Editing a minibinder against a Mu transposase domain-containing protein

The surface this binder covers is a mostly helical patch on a Mu transposase domain-containing protein from Bacillaceae, where aromatic and aliphatic side chains lie alongside lysines and arginines. The 85-residue binder meets it with two helices and nearby loops.

Target (possibly a single domain): MNKTSLITVETNQYSVPCSYVGQAVWAKIFVDRVIVVAQNQVIAEHPRSYERNQMITHLDHYLEAFIKKPRAIRDAHAFQSSDIPDVFRRFHRKMREQEGAAGDRKFIRLLLFIGKSVWKH

Starting binder: MRASVEKKKDGVYLIFENGDRRYEFEVPKSGISIREFMQSLLEAIDTPSKDEEFSVEEIEEMIQIFVDKAREQGVKVNISPLPSQ

Modelled complex:
Amino acid sequence: MNKTSLITVETNQYSVPCSYVGQAVWAKIFVDRVIVVAQNQVIAEHPRSYERNQMITHLDHYLEAFIKKPRAIRDAHAFQSSDIPDVFRRFHRKMREQEGAAGDRKFIRLLLFIGKSVWKH
Amino acid sequence: MRASVEKKKDGVYLIFENGDRRYEFEVPKSGISIREFMQSLLEAIDTPSKDEEFSVEEIEEMIQIFVDKAREQGVKVNISPLPSQ
Repeated sequence: MNKTSLITVETNQYSVPCSYVGQAVWAKIFVDRVIVVAQNQVIAEHPRSYERNQMITHLDHYLEAFIKKPRAIRDAHAFQSSDIPDVFRRFHRKMREQEGAAGDRKFIRLLLFIGKSVWKH
Repeated sequence: MRASVEKKKDGVYLIFENGDRRYEFEVPKSGISIREFMQSLLEAIDTPSKDEEFSVEEIEEMIQIFVDKAREQGVKVNISPLPSQ
């Protein structure tokens, strides 16, 4: 796995959780999906894209990294391309306008709270 | 914050009261995810008025109450992943 939390399958890149950067991972490629395995555990699953040169990301793969640099979420591809409902984006902007980077960090914490139990099932 | 439950034939309503403010949220029998609840909550409090602002800590508390109350009523609550692209 490369240093950017991305694996490459053909021309497309797929995210993995940032905590696995620098660890050995294996991609299993199916007709309809790409799954990523580390230490015999599935750590990511994405719909497979047959378009070219796409970056397919899950926002939750980056949240722990964003805690360290919370302003980075503002322009991050994973956040910009996410299908997160618009009301979440308005809430983030309000917090950012009121508290700057601390507002970004609070928003990221909330997203972590929502997502922290889901992926292994 | 105070929370109560009102059961109807099509599902359960969760009612949150905080001072003068009251919010009602439907939890359908088919179930609801924490993400869907959070979306509904944010939509209910999405206003330019500062009188209706909630802190992140208050929102986390409401989500935890939602999970606990839905479990007590036997209503299906799914934890959803965050959205992909």

The structures, and whether binding goes up or down, all come from computation, with no measurement to confirm them. Each round edits the reference, meaning the best design so far, and is compared with it. Edited positions always belong to the binder.

1. Logged E43G. Predicted affinity for the target: much worse. In the starting design, E43 on helix 1 rests against target V87; with glycine, the binder has no reliable placement. Glycine removes the side chain and tends to loosen helices, and either effect could contribute.

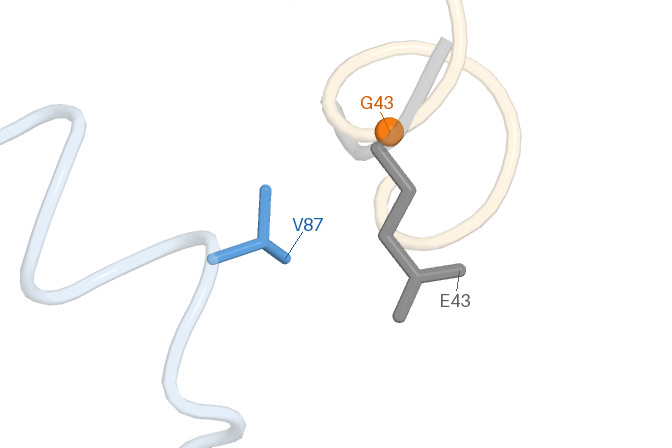
E43G beside target V87, with the old side chain in gray, the new one in orange and target residues in blue. These views use one predicted model apiece and draw its polar contacts as dashes; some don't hold up in repeat predictions, and the text doesn't count them.

2. Predicted binding with E57Y worsens sharply. E57, on helix 2, forms a salt bridge with target R109, which neutral, bulky tyrosine cannot reproduce. The variant finds no convincing pose, so it is unclear whether lost charge or added bulk matters more.

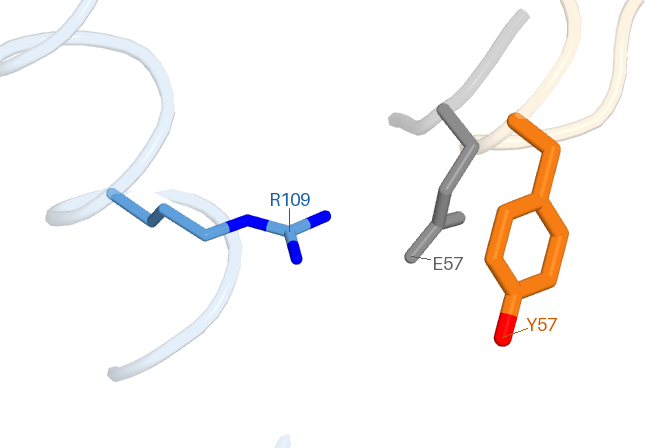
E57Y near target R109, with the variant overlaid on the reference pose.

3. Under V56L and P83S, the modelled affinity moves downward. V56 on helix 2 contacts target M95, K106 and L110, whereas leucine meets K94, M95 and Q98. Loop residue 83 loses its hold on target D83. The binder shifts, and its M38 trades target L110 and I114 for V87 and F91. The longer leucine may displace the helix, but the two edits cannot be separated.

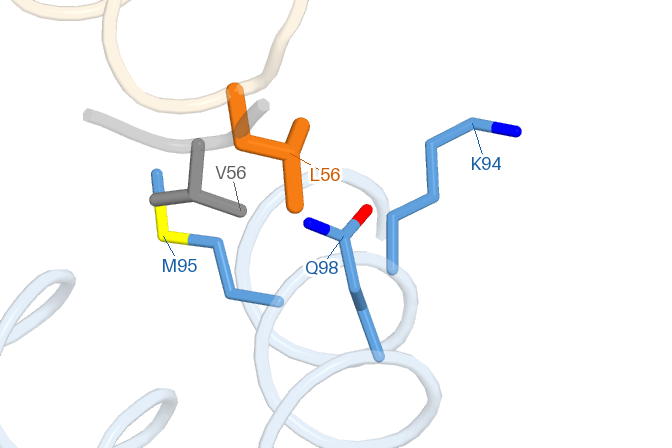
V56L with target K94, M95 and Q98, the old binder overlaid on the new pose.

4. Binding to the target, given E43R, is predicted to drop steeply. The glutamate beside target V87 becomes a cation, and no dependable pose emerges. Since glycine and helix-friendly arginine both fare badly, the acid itself may matter next to a target helix carrying R90 and K94.

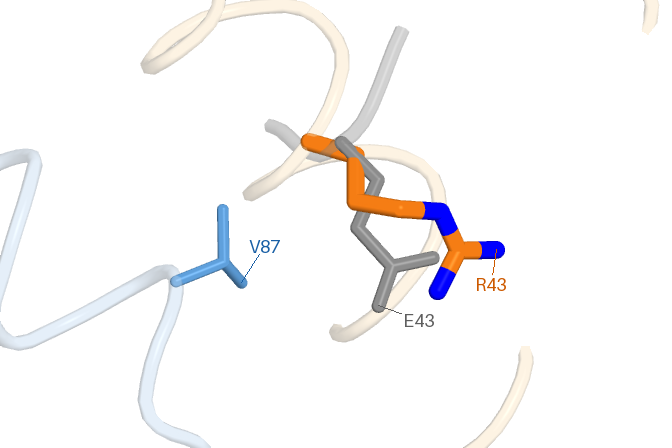
E43R beside target V87, with the variant overlaid on the reference pose.

5. Logged I59R and S80M. Computed affinity: worse. I59 on helix 2 sits against target F91 and L110, while loop residue S80 only grazes target I114. The binder now docks differently, with neither new side chain in steady contact. The cost of burying arginine is a plausible cause, though S80M may share the blame.

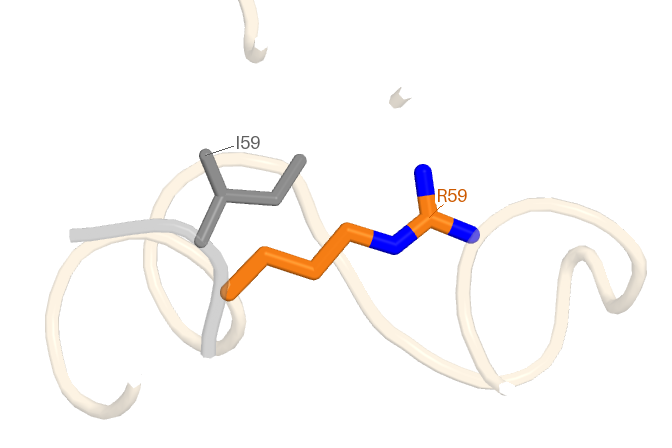
I59R with the old binder overlaid on the new pose and no target residue near enough to draw.

6. Modelled binding with E60I and L82M worsens. E60 on helix 2 pairs with target R109 and leans on F113, and loop residue L82 contacts target L111 and I114. Isoleucine cannot keep the salt bridge, but the variant's placement is too uncertain to show what either edit does.

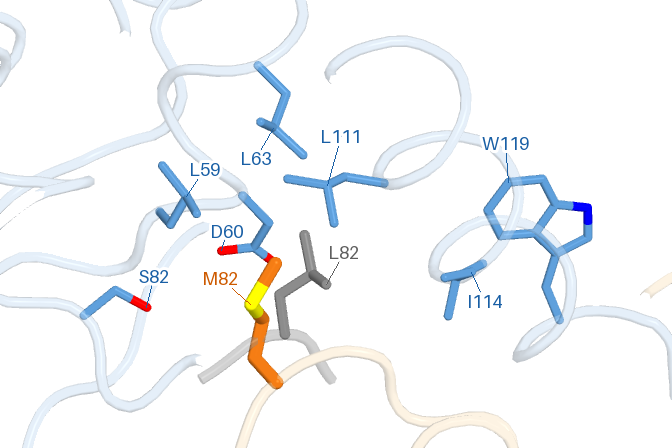
L82M among target residues including L59, D60, L111 and I114.

7. Under Q64P, the expected affinity moves downward. Q64 only brushes target F113, and proline makes no steady contact. The pose shifts: binder V56 and I59 lose target K106 and L110 respectively, and binder E57 approaches the like-charged target E99. Proline probably distorts helix 2, which would explain effects beyond its own position.

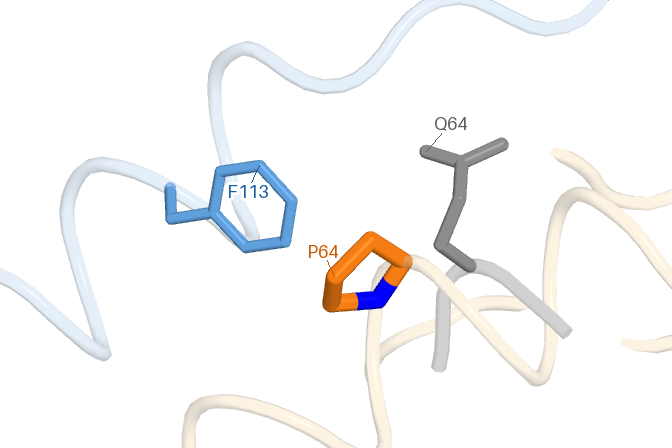
Q64P near target F113.

8. Predicted binding, given M38Q and T47V, drops. M38 on helix 1 nestles against target F88, L110 and I114, whereas glutamine has no steady partner and the binder docks differently. Loop residue 47 exchanges a backbone hydrogen bond to target K94 for packing against it. A polar amide likely suits the hydrophobic cluster poorly, though neither edit is tested alone.

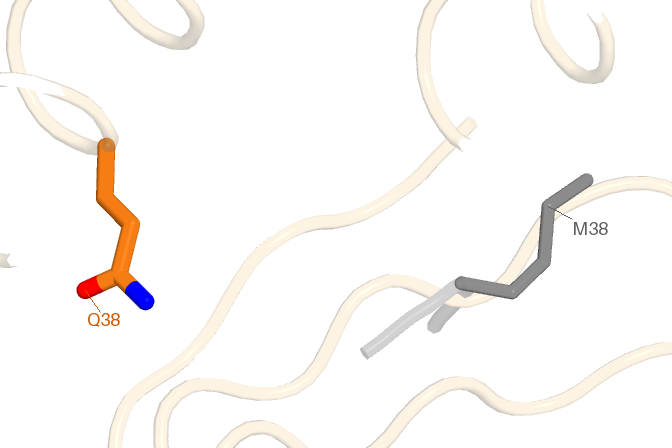
M38Q with the old binder overlaid on the new pose and no target residue within drawing range.

9. Logged I59W. Modelled affinity: far worse. Isoleucine contacts target F91 and L110, but tryptophan leaves the binder without a credible pose. Together with the arginine variant, this suggests a site for a side chain that is both nonpolar and modest in size.

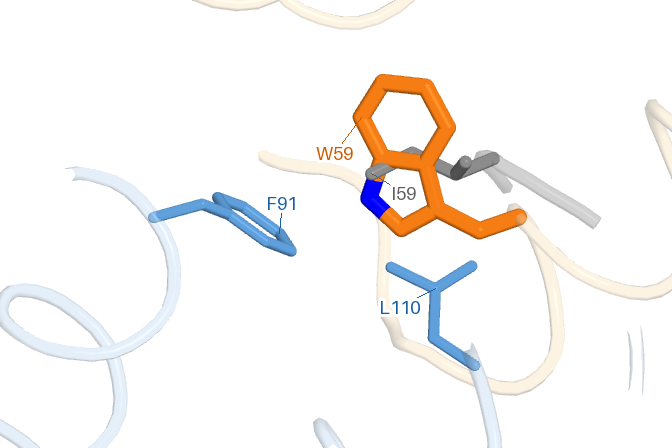
I59W with target F91 and L110.

10. Predicted binding with Q39A improves. Glutamine on helix 1 touches target P85; alanine keeps that contact and adds F88. Binder D46 moves from target V87 to F91, while binder R35 and I59 lose target P85 and F91 respectively. A small, helix-favoring residue may let helix 1 settle more snugly. Q39A is carried forward in the new reference.

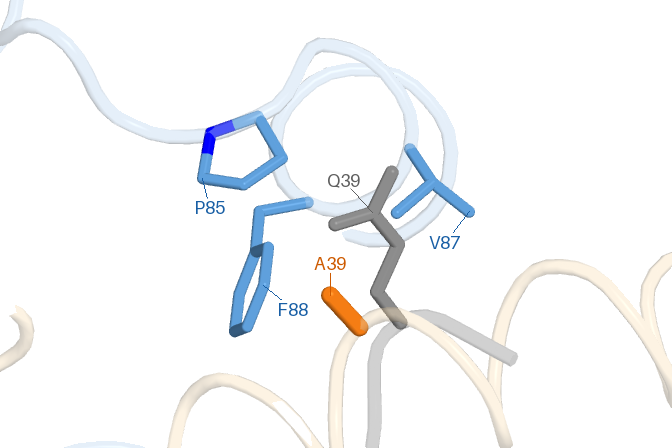
Q39A against target P85, V87 and F88.

11. Under A39I and D46E, the computed affinity moves downward. Isoleucine keeps target P85 but loses F88. Loop residue D46 forms salt bridges with target R90 and K94 and touches F91, while glutamate engages only R90. The pose shifts, and binder E43 loses its own bridge to R90. Both side chains grow, and either could upset a close fit.

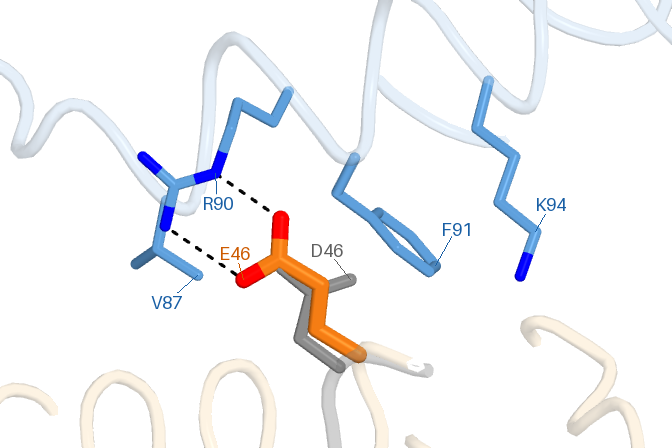
D46E with target V87, R90, F91 and K94.

12. Binding, given M38R, is expected to drop sharply. Methionine's contacts with target F88, L110 and I114 vanish, and the binder takes a different pose in which arginine has no lasting contact. This single edit supports the idea that the cluster needs a nonpolar partner.

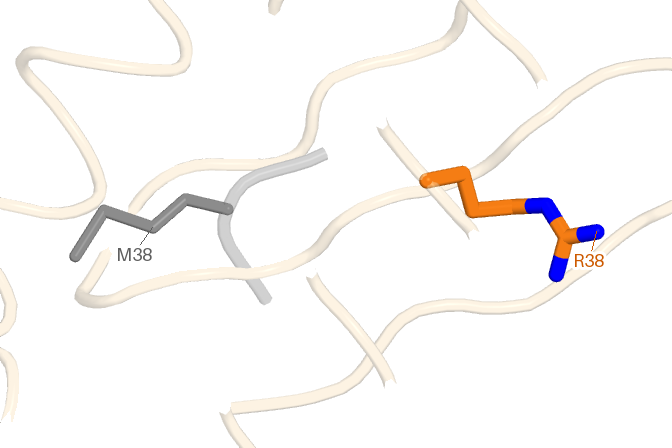
M38R with the old binder overlaid on the new pose and no target residue close enough to show.

13. Logged A39Q and E43I. Expected affinity: much worse. In the reference, A39 contacts target P85 and F88, and E43 touches target V87 and pairs with R90. The variant cannot be placed reliably. It undoes a favorable edit and removes an acid at once, so both may contribute.

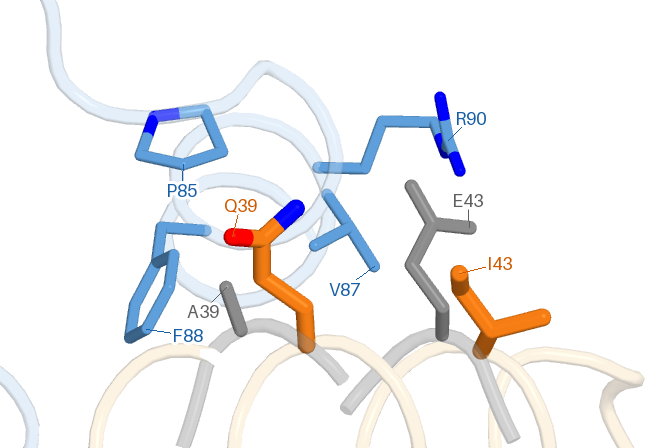
A39Q and E43I with target P85, V87, F88 and R90.

14. Computed binding with L42I worsens greatly. Leucine on helix 1 reaches target V87, F88 and F91; isoleucine misses F88. Target F91 also gains binder I59 and loses binder D46. These modest changes do not fully explain so large a drop, but as the two residues are isomers, shape is the likely issue.

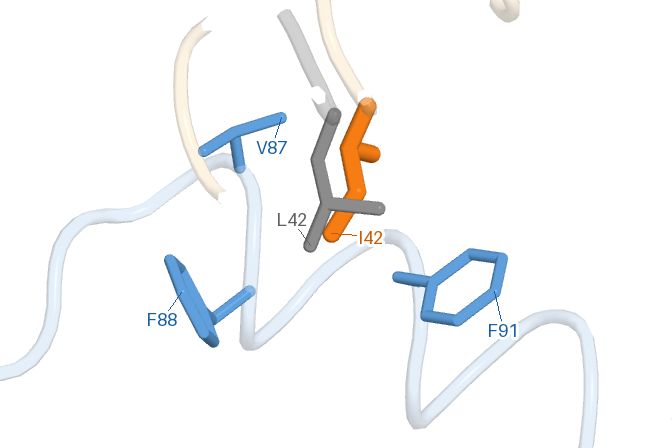
L42I against target V87, F88 and F91.

15. Under M38Y and R71N, the predicted affinity moves far downward. Tyrosine keeps target F88 and I114 and hydrogen-bonds to S117, but loses L110. On helix 2, residue 71 goes from hydrogen-bonding with target H121 to simply touching it. The pose shifts, separating binder I59 from target L110 and breaking the bridges from binder E57 and E60 to target R109. The ring may wedge helix 2 away, though R71N could contribute.

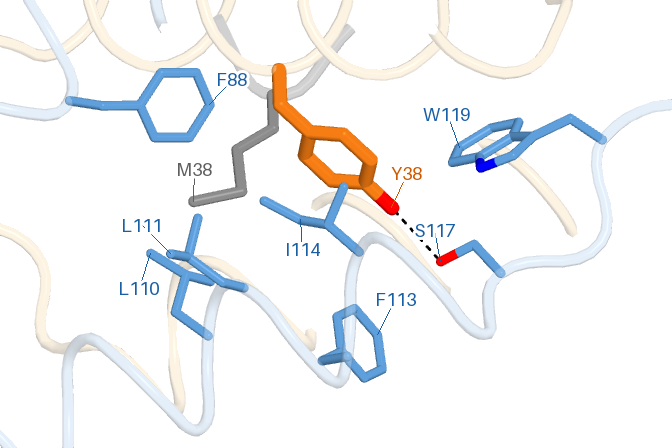
M38Y among target residues including F88, L110, I114 and S117.

16. Modelled binding, given E60K, drops steeply. Lysine keeps the contact with target F113 and adds L110, but target R109 loses its salt bridges to both binder positions 57 and 60. Placing a positive charge near that arginine probably costs more than the extra packing returns.

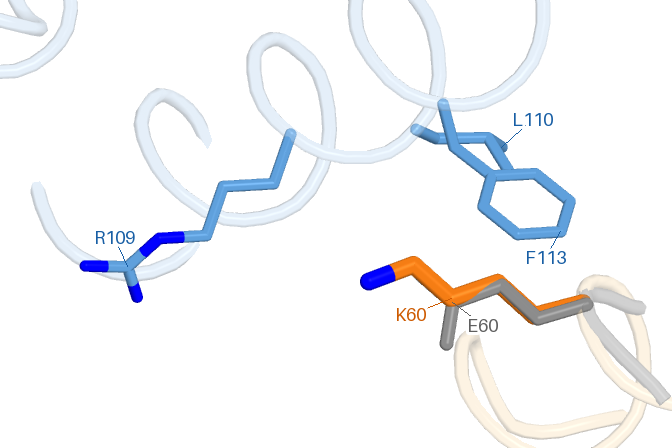
E60K with target R109, L110 and F113.

17. Logged P81D and L82I. Predicted affinity: improved. In the current reference loop, P81 only skims target D60 and L82 has no steady contact. Aspartate forms a salt bridge with target K116, despite lying near the like-charged D60. Isoleucine rests on target D60 and L111, with a backbone hydrogen bond to D60. Binder I63, Q64 and V67 all gain target W119, while binder V56 loses target M95. A better-anchored loop may help seat helix 2, but neither edit can take sole credit. Both join Q39A in the reference.

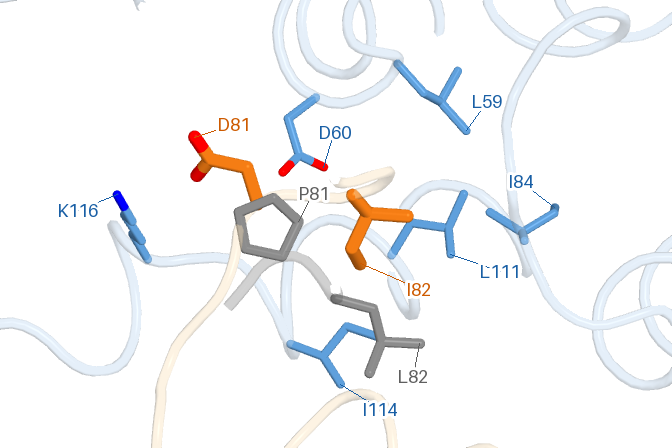
P81D and L82I with target residues including D60, L111 and K116, the old binder overlaid on the new pose.

18. Predicted binding with M38R, now made in the updated reference, worsens severely. Methionine still contacts target F88, L110 and I114, and with arginine no trustworthy pose remains. The added loop contacts apparently cannot offset a charge at this hydrophobic site.

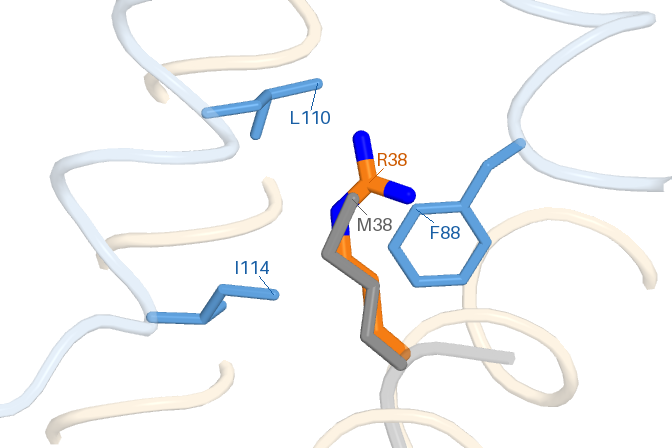
M38R with target F88, L110 and I114, the variant overlaid on the reference pose.

The best design overall comes from round 17 and carries Q39A, P81D and L82I. It is predicted to bind far better than the start, with a confidently modelled interface.

Final binder: MRASVEKKKDGVYLIFENGDRRYEFEVPKSGISIREFMASLLEAIDTPSKDEEFSVEEIEEMIQIFVDKAREQGVKVNISDIPSQ

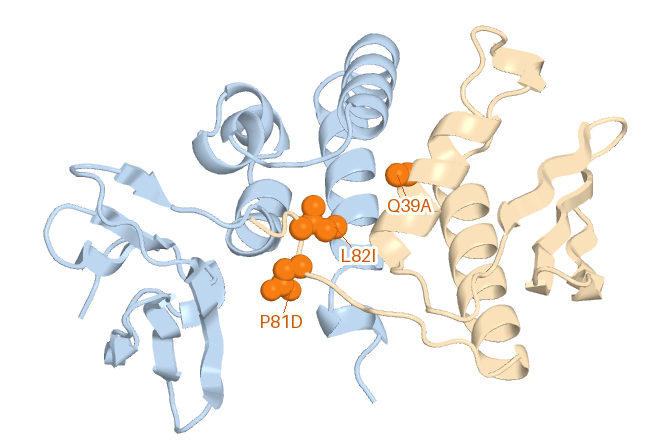
The final complex, with the target in pale blue, the binder in pale orange and the side chains changed by Q39A, P81D and L82I as orange spheres.

For this target, the predictions favor a closely fitted nonpolar core. On binder helix 1, that means flexible methionine at 38 against target F88, L110 and I114, small alanine at 39 against P85 and F88, and leucine at 42 across V87, F88 and F91. On helix 2, compact V56 and I59 cover target L110, while I63, Q64 and V67 meet target W119.

Around that core, they favor acids facing the target's basic residues: binder E43 and D46 toward target R90, with D46 also reaching K94. Binder E57 and E60 are worth keeping too, although their bridges to target R109 are not among the final contacts. In the C-terminal loop, D81 and I82 are favored as a pair, engaging target K116, D60 and L111.

The predictions argue against charged, polar or bulky aromatic residues at binder positions 38 and 59, against removing or reversing the interface acids, and against glycine at 43 or proline at 64. Even a swap as conservative as leucine to isoleucine at 42 carries a large predicted cost.